Interviewer: This site mixes charged helix residues, polar side chains and a few nonpolar patches. How can one nanobody satisfy all of that without burying a charge that has no partner? The target is bL9, a protein of the large ribosomal subunit, from Carboxydothermus hydrogenoformans.

Target sequence: MKVILLTEVKKLGKKGDVVEVAEGYGRNYLIAKGLAVEATEGKLKELQQQKEAANRRKEKELQEARSLAEKLKNIELVLYGKGGENGKLFGAITSKDIAEALEKNYQIKIDKRKLDLKENIKALGVYTVEVKLHPEVTAKLKVAVKEEGRG

Starting nanobody: QVQLQESGGGLVQAGGSLRLSCAASGTFFYIVFMGWYRQAPGKERELVAGISRDGITNYADSVKGRFTISRDNAKNTVYLQMNSLKPEDTAVYYCAVGAYRRGGGLAVYEYWGQGTQVTVSS

Folding the sequences together gives this model.
């Protein structure tokens, strides 16, 4: 009989696998213990639809990440702060500050943990911050830290 | 003092067009964002369209292809051209401005208009 696994079963398969098993093993162990369901034509159709939906979701996420990367490529994120001696800031700019500025300036929501900022920014200048948008997509964000000046 | 002056709302038939404008005046150091939010009865305020100082736009999915945002940095004015209007677009539309202030550090201060009613009849 064919069964669809609901969880990983050692030496048999992973969650979602369709496997051929002996009828007694399938009915009295796998199904009875809630480890599988019978692979009827209706269940197989449902499984295929679920796999197709998952693939569409993954492709949508990748395309959204690529689109966002193109948008970030064209951004120069400007932050104004008070400079001290020799172009140093009164304080520091953190990944949180950069994420908040992206949201406020451009309505782009980025998890601050995806910003690759090795150390907080403590001086005026132009910085490139890598943004991991997706396992396959990394963008470069230009951050310009300027001193409050004449208006 | 900061003032936002909205105009262009009103009543229009479905399929029609309106153009909203909003002029910002007062003491700003640096305007980084101008945009439009809307709030229908019983719903939360949502972003409709935004535009950064350097012209990067952001649109709600429900208005893409129908609405166009633009800004005139010399006049501190933002415009929303609304085409192919639907009854679902009926809401109070609020102008919003994000700006740095002198002495305000890294904080972006948000300023809001009083809102203008847009009503789209079927």
């Amino acid at each position: 009989m064919k069964v669809i696994l609901l969880t990983e079963v050692k030496k048999l398969g992973k969650k979602g696998d369709v496997v051929e098993v002996a009828e007694g093993y399938g009915r009295n162990y796998l199904i009875a213990k809630g480890l599988a369901v019978e692979a009827t034509e209706g269940k197989l159709k449902e499984l295929q639809q679920q796999k197709e939906a998952a693939n569409r979701r993954k492709e949508k996420e990748l395309q959204e990440a690529r689109s966002l990367a193109e948008k970030l490529k064209n951004i120069e994120l400007v932050l104004y702060g008070k400079g001290g001696e020799n172009g140093k800031l009164f304080g520091a700019i953190t990944s949180k500050d950069i994420a908040e500025a992206l949201e406020k300036n451009y309505q782009i929501k980025i998890d601050k943990r995806k910003l690759d900022l090795k150390e907080n920014i403590k001086a005026l200048g132009v910085y490139t911050v890598e943004v991991k948008l997706h396992p396959e997509v990394t963008a470069k964000l230009k951050v310009a830290v300027k001193e409050e000046g004449r208006g | 003092q900061v003032q936002l002056q909205e105009s262009g709302g009103g009543l229009v038939q479905a399929g029609g067009s309106l153009r909203l404008s909003c002029a910002a005046s007062g003491t700003f150091f640096y305007i980084v964002f101008m945009g439009w939010y809307r709030q229908a009865p019983g719903k939360e305020r949502e972003l409709v369209a935004g535009i950064s100082r350097d012209g990067i736009t952001n649109y709600a999915d429900s208005v893409k292809g129908r609405f166009t945002i633009s800004r005139d940095n010399a006049k501190n004015t933002v415009y929303l051209q609304m085409n192919s209007l639907k009854p679902e677009d009926t809401a109070v539309y609020y102008c919003a401005v994000g700006a740095y202030r002198r002495g305000g550090g890294l904080a972006v201060y948000e300023y809001w208009g009083q809102g203008t009613q847009v009503t789209v009849s079927s």

Designer: Nothing here has been measured at the bench: structures and effects alike are computed. Numbers simply count along each chain. On the target, Lys71, Asp97, Glu100, Glu103 and Lys104 bring charge, Asn105 and Gln107 bring polarity, and Leu79, Tyr80, Ile93 and Tyr106 offer nonpolar or aromatic surface. On the binder, Phe29 and Tyr30 in CDR1 lie against the target's Tyr80, and Phe33 lies against Gln107. In CDR2, Asp54 and Ile56 meet Tyr106. CDR3 reaches across the helix that carries Lys104 and the loop around Gly149.

Interviewer: The first step makes two replacements in CDR3: arginine in place of Gly98 and phenylalanine in place of Val108. What is there beforehand?

Designer: Gly98 has no lasting contact with the target, while Val108 rests on the target's Lys104. The pair is expected to help, so it becomes the parent sequence. Arg98 now hydrogen-bonds to the backbone of Lys104 and lies along that residue, and Phe108 covers Ala101, Lys104 and Asn105. The binder's Glu110 loses its salt bridge with Lys104. The likely reason is that two larger side chains fill more of the interface, though the step can't say which one matters more.

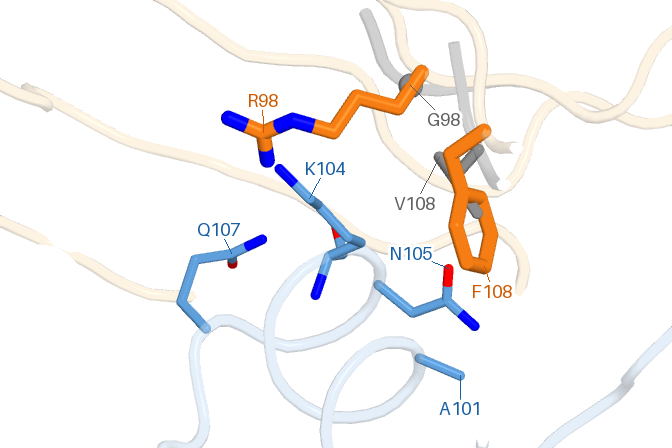
Close-up of phenylalanine in place of Val108 and arginine in place of Gly98, with the old side chains gray, the new ones orange and the target's Ala101, Lys104, Asn105 and Gln107 blue. In every panel, a dashed line is a polar contact in that particular model; some don't hold up in repeat predictions, and the text doesn't count them.

Interviewer: Next, arginine goes in at two places: in place of Asp54 in CDR2 and in place of Leu106 in CDR3.

Designer: In the parent sequence, Asp54 hydrogen-bonds to the target's Tyr106 and also packs against it. Leu106 sits on Ile93. This double replacement is predicted to bind far more weakly, and the parent sequence stays. The model finds no dependable arrangement for the complex, so there are no new contacts to interpret. One plausible cause is that a charged side chain replaces a nonpolar one beside Ile93, but the reversal of charge at position 54 could matter just as much.

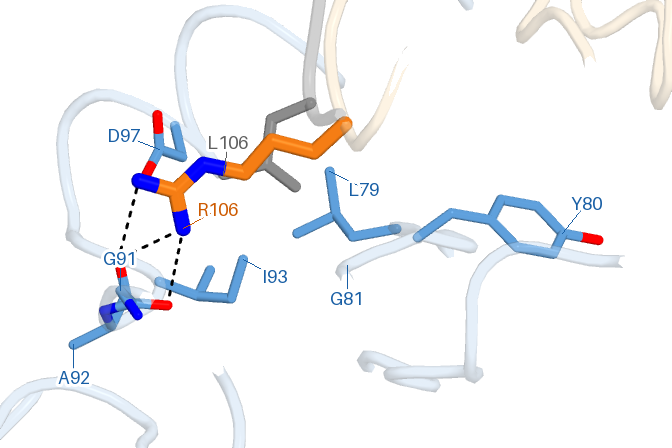
Close-up of arginine in place of Leu106, with the target's Leu79, Tyr80, Ile93 and Asp97 among the residues drawn.

Interviewer: What about glutamine in place of Tyr30 in CDR1, together with asparagine in place of Asp54?

Designer: Tyr30 packs against the target's Val78 and Tyr80, and Asp54 has the same two interactions with Tyr106 as before. Together the replacements are expected to hurt, so they are dropped. Gln30 keeps Tyr80 but loses Val78. Asn54 keeps the hydrogen bond to Tyr106 without the close packing. The shared pattern is reduced packing, which probably explains the loss, but the two effects aren't separated.

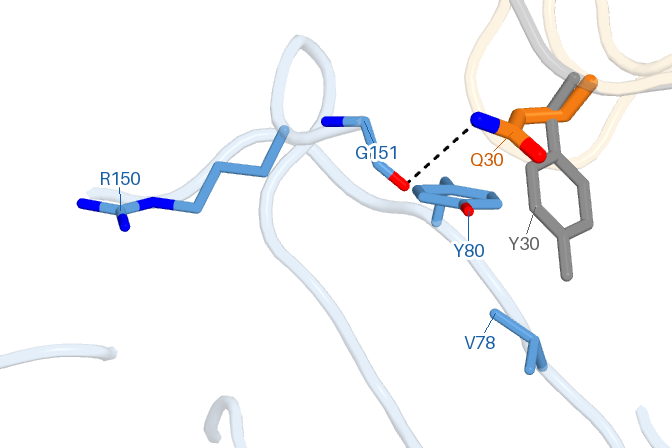
Close-up of glutamine in place of Tyr30, with the target's Val78, Tyr80, Arg150 and Gly151 drawn.

Interviewer: Now a single replacement in CDR3: serine in place of Ala107.

Designer: Ala107 has no lasting contact with the target. The predicted effect is essentially nil, and the parent sequence is unchanged. Ser107 doesn't gain a contact either. A small side chain exchanged for another small one, away from the target, probably has little to alter.

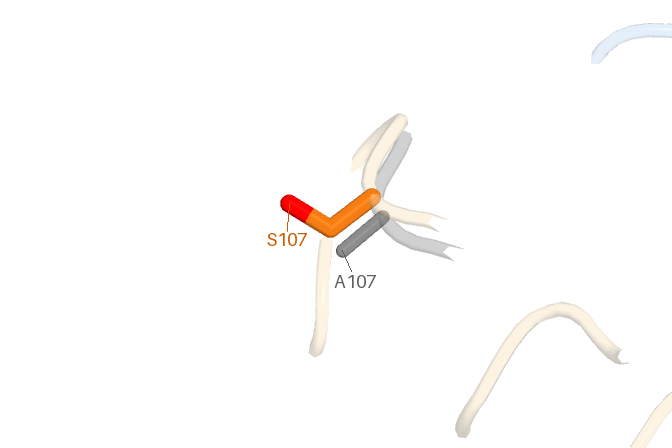
Close-up of serine in place of Ala107, where no target residue is close enough to be drawn.

Interviewer: Then isoleucine in place of Tyr100, also in CDR3. Doesn't that tyrosine have a hydrogen bond to lose?

Designer: It does. Tyr100 hydrogen-bonds to the backbone of the target's Val78 and packs on Tyr80. Even so, the variant is predicted to bind more tightly, and it becomes the new parent sequence. Ile100 gives up the hydrogen bond but still packs on Tyr80. Elsewhere, the binder's Phe29 gains Gly149, Arg102 gains Arg150 and Phe108 gains Glu100. A nonpolar side chain seems to suit the face of Tyr80, and the other new contacts may make up for the lost bond.

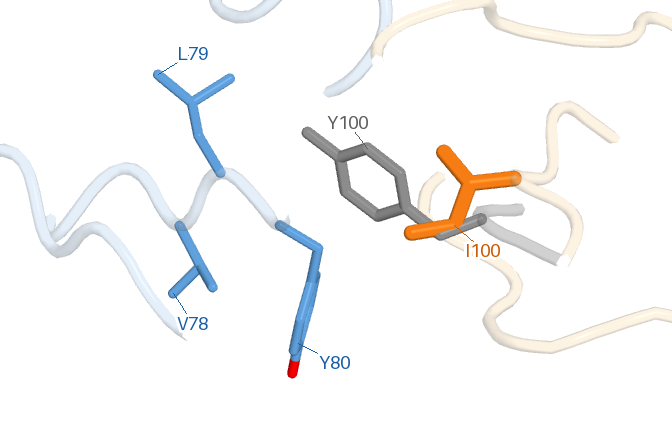
Close-up of isoleucine in place of Tyr100, with the target's Val78, Leu79 and Tyr80 drawn.

Interviewer: The next step puts serine in place of Gly104, further along CDR3.

Designer: Gly104 makes only marginal contact with the target's Glu148. The replacement is predicted to make no real difference, so the parent sequence stands. Ser104 has the same marginal contact. Around it, Leu106 picks up Leu79, while Arg102 loses its hydrogen bond to the Gly149 backbone and its packing on Arg150. These gains and losses may roughly cancel.

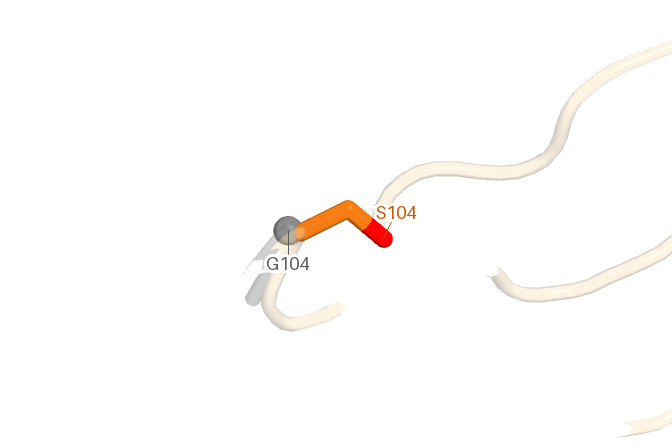
Close-up of serine in place of Gly104, where no target residue is close enough to be drawn.

Interviewer: Back in CDR1, what happens with proline in place of Phe29?

Designer: Phe29 packs against three target residues: Tyr80, Glu148 and Gly149. Its replacement is expected to hurt badly, and the parent sequence is kept. Pro29 has no lasting contact with the target, and Arg102 loses its packing on Arg150. The simplest inference is that proline, smaller and not aromatic, can't replace the surface that phenylalanine covers.

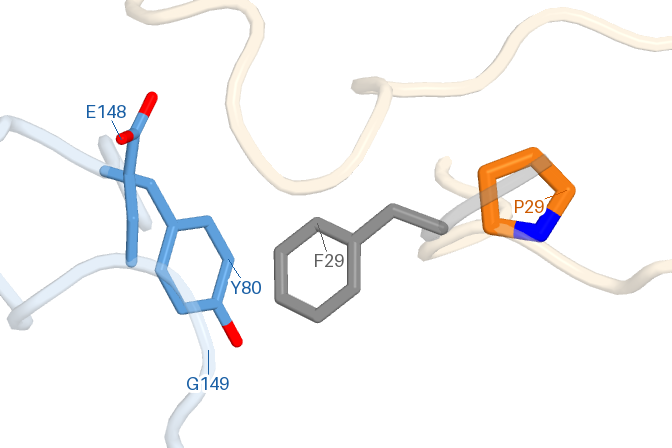
Close-up of proline in place of Phe29, with the target's Tyr80, Glu148 and Gly149 drawn.

Interviewer: Two CDR3 replacements come next: glutamine in place of Arg102 and valine in place of Leu106.

Designer: Arg102 hydrogen-bonds to the backbone of the target's Gly149 and Arg150 and packs on Arg150. Leu106 packs on Asp97. The pair is predicted to bind more weakly, and the parent sequence remains. Gln102 keeps only the hydrogen bond to the Arg150 backbone, and Val106 is left with slight contact to Tyr80, Ile93 and Asp97. Both new side chains are smaller and reach less of the target, which may be the reason, but the step doesn't divide the blame.

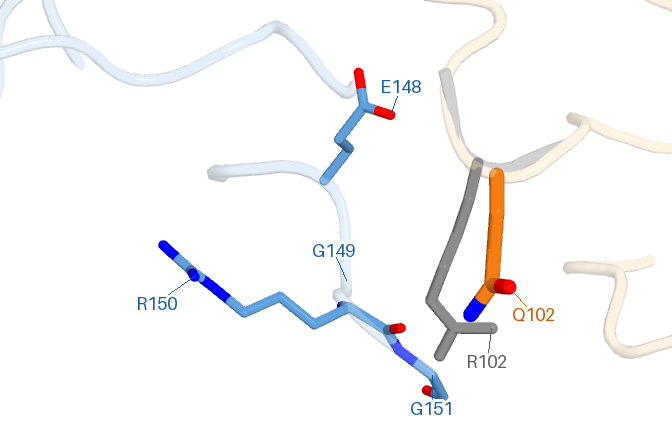
Close-up of glutamine in place of Arg102, with the target's Glu148, Gly149, Arg150 and Gly151 drawn.

Interviewer: CDR2 again, with serine in place of Asp54 and isoleucine in place of Thr57.

Designer: Asp54 still hydrogen-bonds to and packs on the target's Tyr106, while the side chain of Thr57 has only slight contact with Lys71. This pair is expected to hurt severely, so the parent sequence doesn't change. No trustworthy pose emerges. Serine is shorter than aspartate and carries no charge, which may weaken the link to Tyr106, but isoleucine at position 57 could also be responsible.

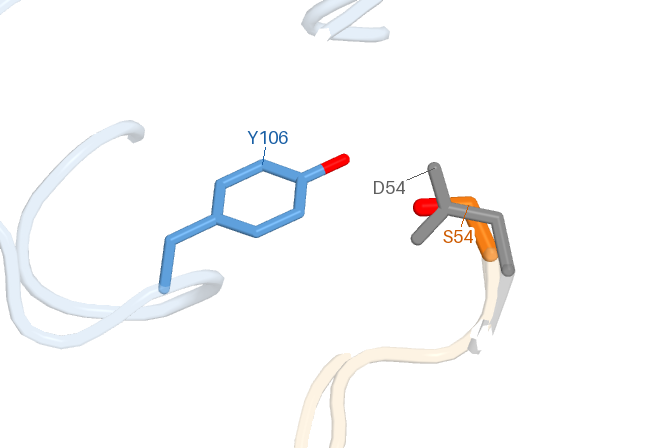
Close-up of serine in place of Asp54, with the variant laid onto the earlier design's pose and the target's Tyr106 drawn.

Interviewer: Suppose lysine goes in place of Phe29, and tryptophan in place of Asp54.

Designer: Phe29 has its three neighbors, Tyr80, Glu148 and Gly149, and Asp54 has Tyr106. The combination is predicted to bind far more weakly and isn't carried forward. Again the model can't place the complex with confidence. Lysine removes an aromatic surface at one position and tryptophan removes a negative charge at the other; either could be behind the loss.

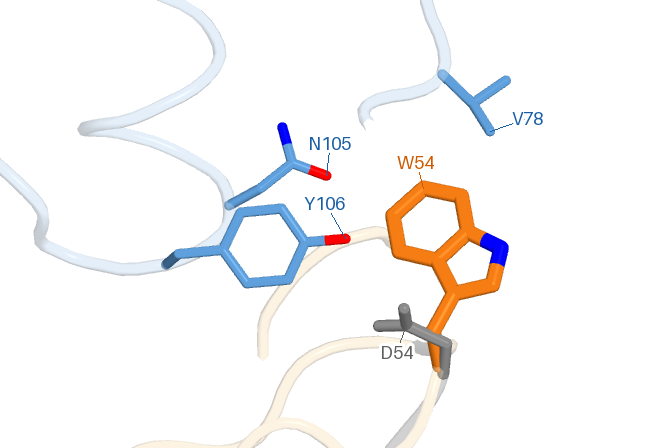
Close-up of tryptophan in place of Asp54, with the variant laid onto the earlier design's pose and the target's Val78, Asn105 and Tyr106 drawn.

Interviewer: Here is a subtler one: tyrosine in place of Phe33 in CDR1. That adds just a hydroxyl group.

Designer: Phe33 packs on the target's Gln107. Small as it looks, the replacement is expected to hurt greatly, and the parent sequence holds. Tyr33 still packs on Gln107, but Phe29 loses Glu148 and the framework residue Leu47 loses Gln107. Perhaps the added polar group doesn't fit well here, though the contacts alone hardly account for so large a drop.

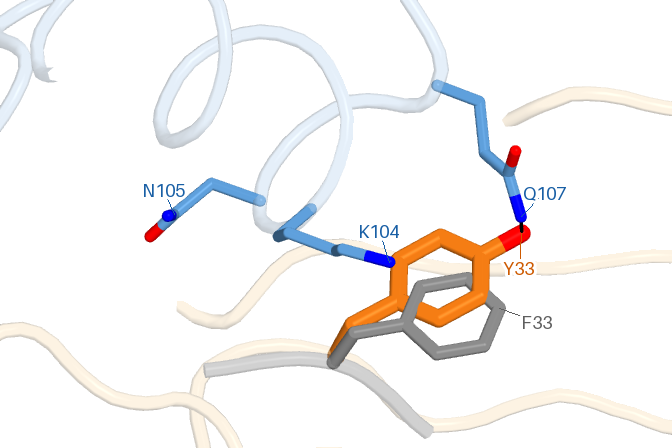
Close-up of tyrosine in place of Phe33, with the target's Lys104, Asn105 and Gln107 drawn.

Interviewer: And glutamine in place of Ile56 in CDR2?

Designer: Ile56 packs against Ile75 and Tyr106 of the target. The variant is predicted to bind far more weakly, so the parent sequence is retained. Gln56 makes no lasting contact, and the whole binder shifts in the model. Ile100 loses Tyr80, and Arg102 loses its contacts with Gly149 and Arg150. A polar side chain is probably a poor substitute beside a nonpolar isoleucine and an aromatic ring.

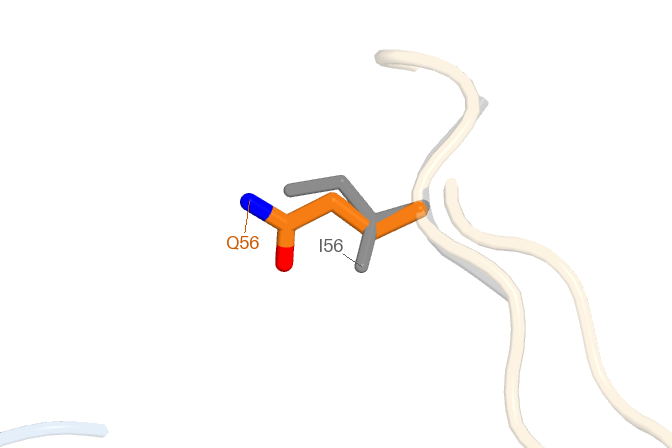
Close-up of glutamine in place of Ile56, with the old binder laid onto the new pose and no target residue close enough to be drawn.

Interviewer: The next pair is lysine in place of Tyr30 and threonine in place of Asn58, at the end of CDR2.

Designer: Tyr30 packs on the target's Tyr80, and Asn58 lightly meets Lys71, Tyr106 and Gln107. Together they are expected to help, and they enter the parent sequence. Lys30 still packs on Tyr80, and Thr58 now packs on Gln107. Phe33 gains Asn105, and Arg98 adds hydrogen bonds to the Glu103 backbone and to Gln107. Arg102 loses its contacts with Gly149 and Arg150. The additional contacts around Gln107 may outweigh that loss, but the credit belongs to the pair.

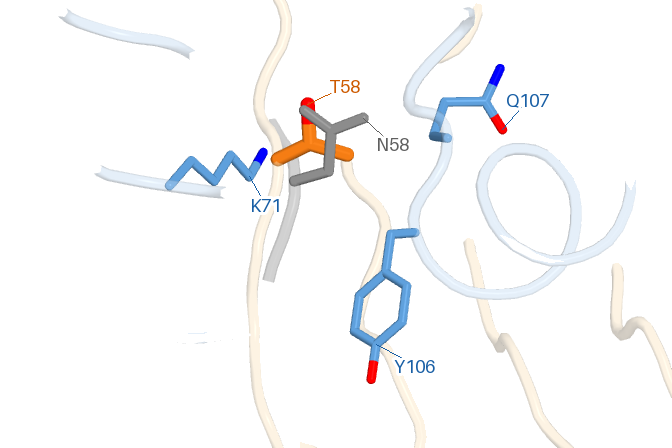
Close-up of threonine in place of Asn58, with the target's Lys71, Tyr106 and Gln107 drawn.

Interviewer: Now two aromatic replacements: tryptophan in place of Ser52 in CDR2 and tyrosine in place of Arg101 in CDR3.

Designer: Ser52 packs on the target's Tyr106, and Arg101 just grazes Glu148. The outcome is a large predicted loss of binding, and the parent sequence stays. The complex has no reliable modelled pose. Tryptophan is much bulkier than serine and may not fit against Tyr106, but the loss of Arg101's positive charge isn't ruled out.

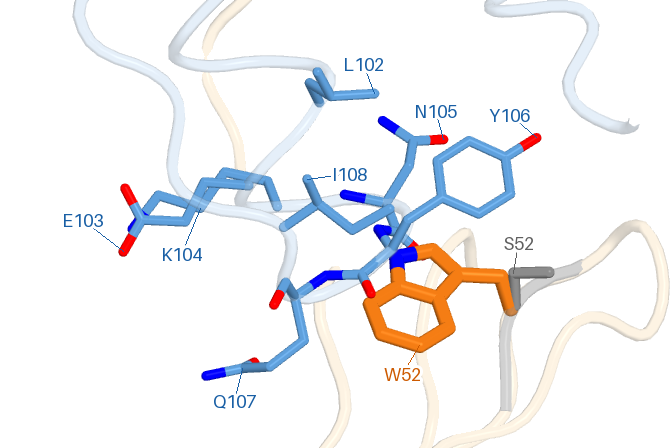
Close-up of tryptophan in place of Ser52, with the variant laid onto the earlier design's pose and the target's Glu103, Asn105, Tyr106 and Gln107 among the residues drawn.

Interviewer: What if glycine goes in place of Phe33, with asparagine in place of Arg101?

Designer: Phe33 now packs on the target's Asn105, and Arg101 has the same light contact with Glu148. The pair is expected to hurt severely and is set aside. The modelled pose is too uncertain to read. Glycine has no side chain to replace the aromatic ring, a likely contributor, though Arg101 changes at the same time.

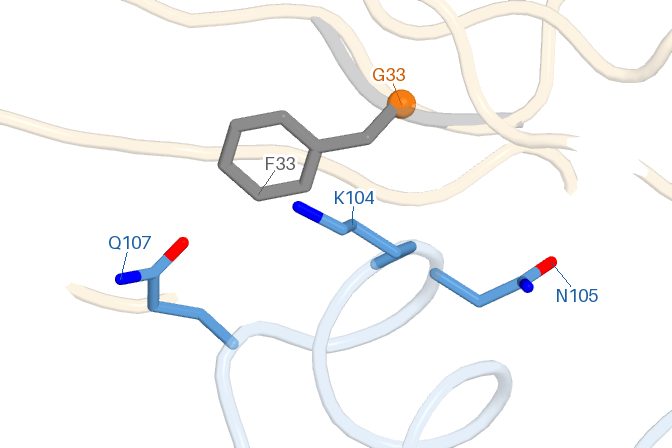
Close-up of glycine in place of Phe33, with the variant laid onto the earlier design's pose and the target's Lys104, Asn105 and Gln107 drawn.

Interviewer: Position 98 returns, with lysine in place of Arg98. The positive charge is conserved.

Designer: Arg98 hydrogen-bonds to the backbones of Glu103 and Lys104 and to Gln107, and it packs on Lys104. Despite the conserved charge, the variant is predicted to bind far more weakly, so Arg98 stays in the parent sequence. The model offers no firm position for the complex. Arginine can form more hydrogen bonds at once than lysine, so charge alone is probably not what this position needs.

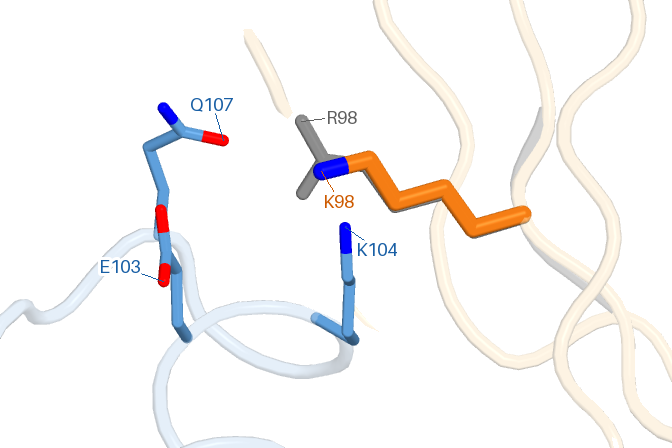
Close-up of lysine in place of Arg98, with the variant laid onto the earlier design's pose and the target's Glu103, Lys104 and Gln107 drawn.

Interviewer: And arginine in place of Lys30, along with glycine in place of Arg98?

Designer: Lys30 packs on the target's Tyr80, and Arg98 has the network just described. The double replacement is expected to hurt badly, and the parent sequence is kept. No convincing pose comes out. Glycine can't supply any of Arg98's side-chain hydrogen bonds, which probably matters, but the effect of arginine at position 30 remains unknown.

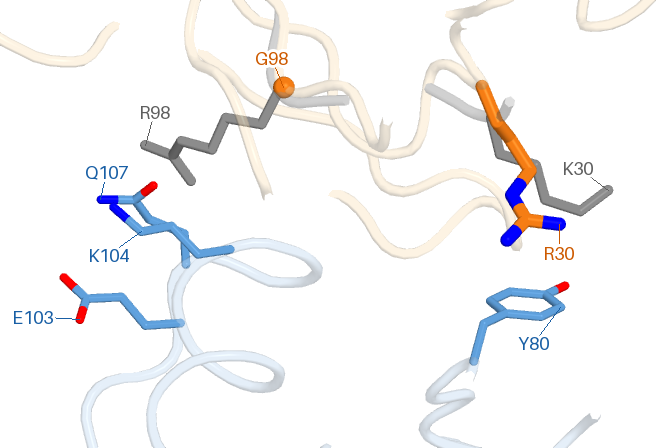
Close-up of glycine in place of Arg98 and arginine in place of Lys30, with the variant laid onto the earlier design's pose and the target's Tyr80, Glu103, Lys104 and Gln107 drawn.

Interviewer: So which sequence stands at the end?

Designer: The best design is the parent sequence with Lys30, Thr58, Arg98, Ile100 and Phe108. It is predicted to bind far more tightly than the starting nanobody, and its modelled interface is confident.

Final nanobody: QVQLQESGGGLVQAGGSLRLSCAASGTFFKIVFMGWYRQAPGKERELVAGISRDGITTYADSVKGRFTISRDNAKNTVYLQMNSLKPEDTAVYYCAVRAIRRGGGLAFYEYWGQGTQVTVSS

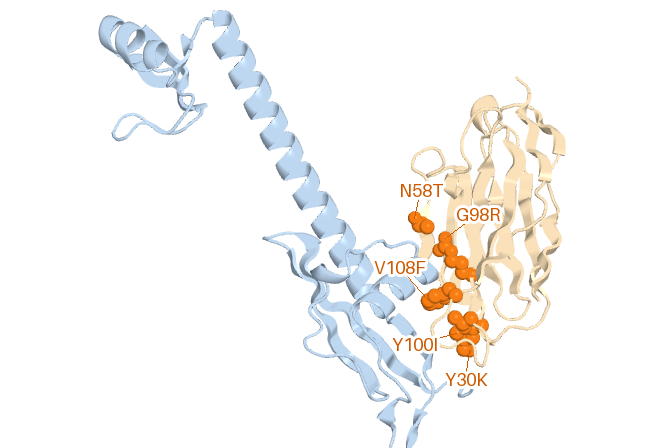
The whole final complex, with the target pale blue, the binder pale orange and the side chains that differ from the start shown as orange spheres.

Interviewer: What does this target want from a binder?

Designer: The predictions favor nonpolar side chains at several fixed points. Phe29 should stay aromatic to cover Tyr80 and Gly149; proline alone is costly there. Phe33 should stay phenylalanine, since even tyrosine is predicted to hurt. Ile56 should stay nonpolar against Ile75 and Tyr106. Isoleucine at position 100 is favored over tyrosine against Tyr80, even at the cost of a hydrogen bond.

Arg98 is the key polar residue, and lysine is not an adequate substitute. Phe108 arrives with it, so its own share is unproven. Lys30 and Thr58 also come as a pair.

Asp54 is best kept for its contact with Tyr106. Every variant there fares worse, but always alongside another replacement. The same caution applies to keeping Ser52 small, Thr57 unchanged and Leu106 nonpolar and full-sized. Positions 104 and 107 accept serine with little predicted effect.

Not every contact is precious: Glu110's salt bridge and Arg102's contacts both disappear in steps that are predicted to help. What to avoid is polarity in place of the nonpolar anchors, lost aromatic surface in CDR1, and the assumption that matching charge is enough.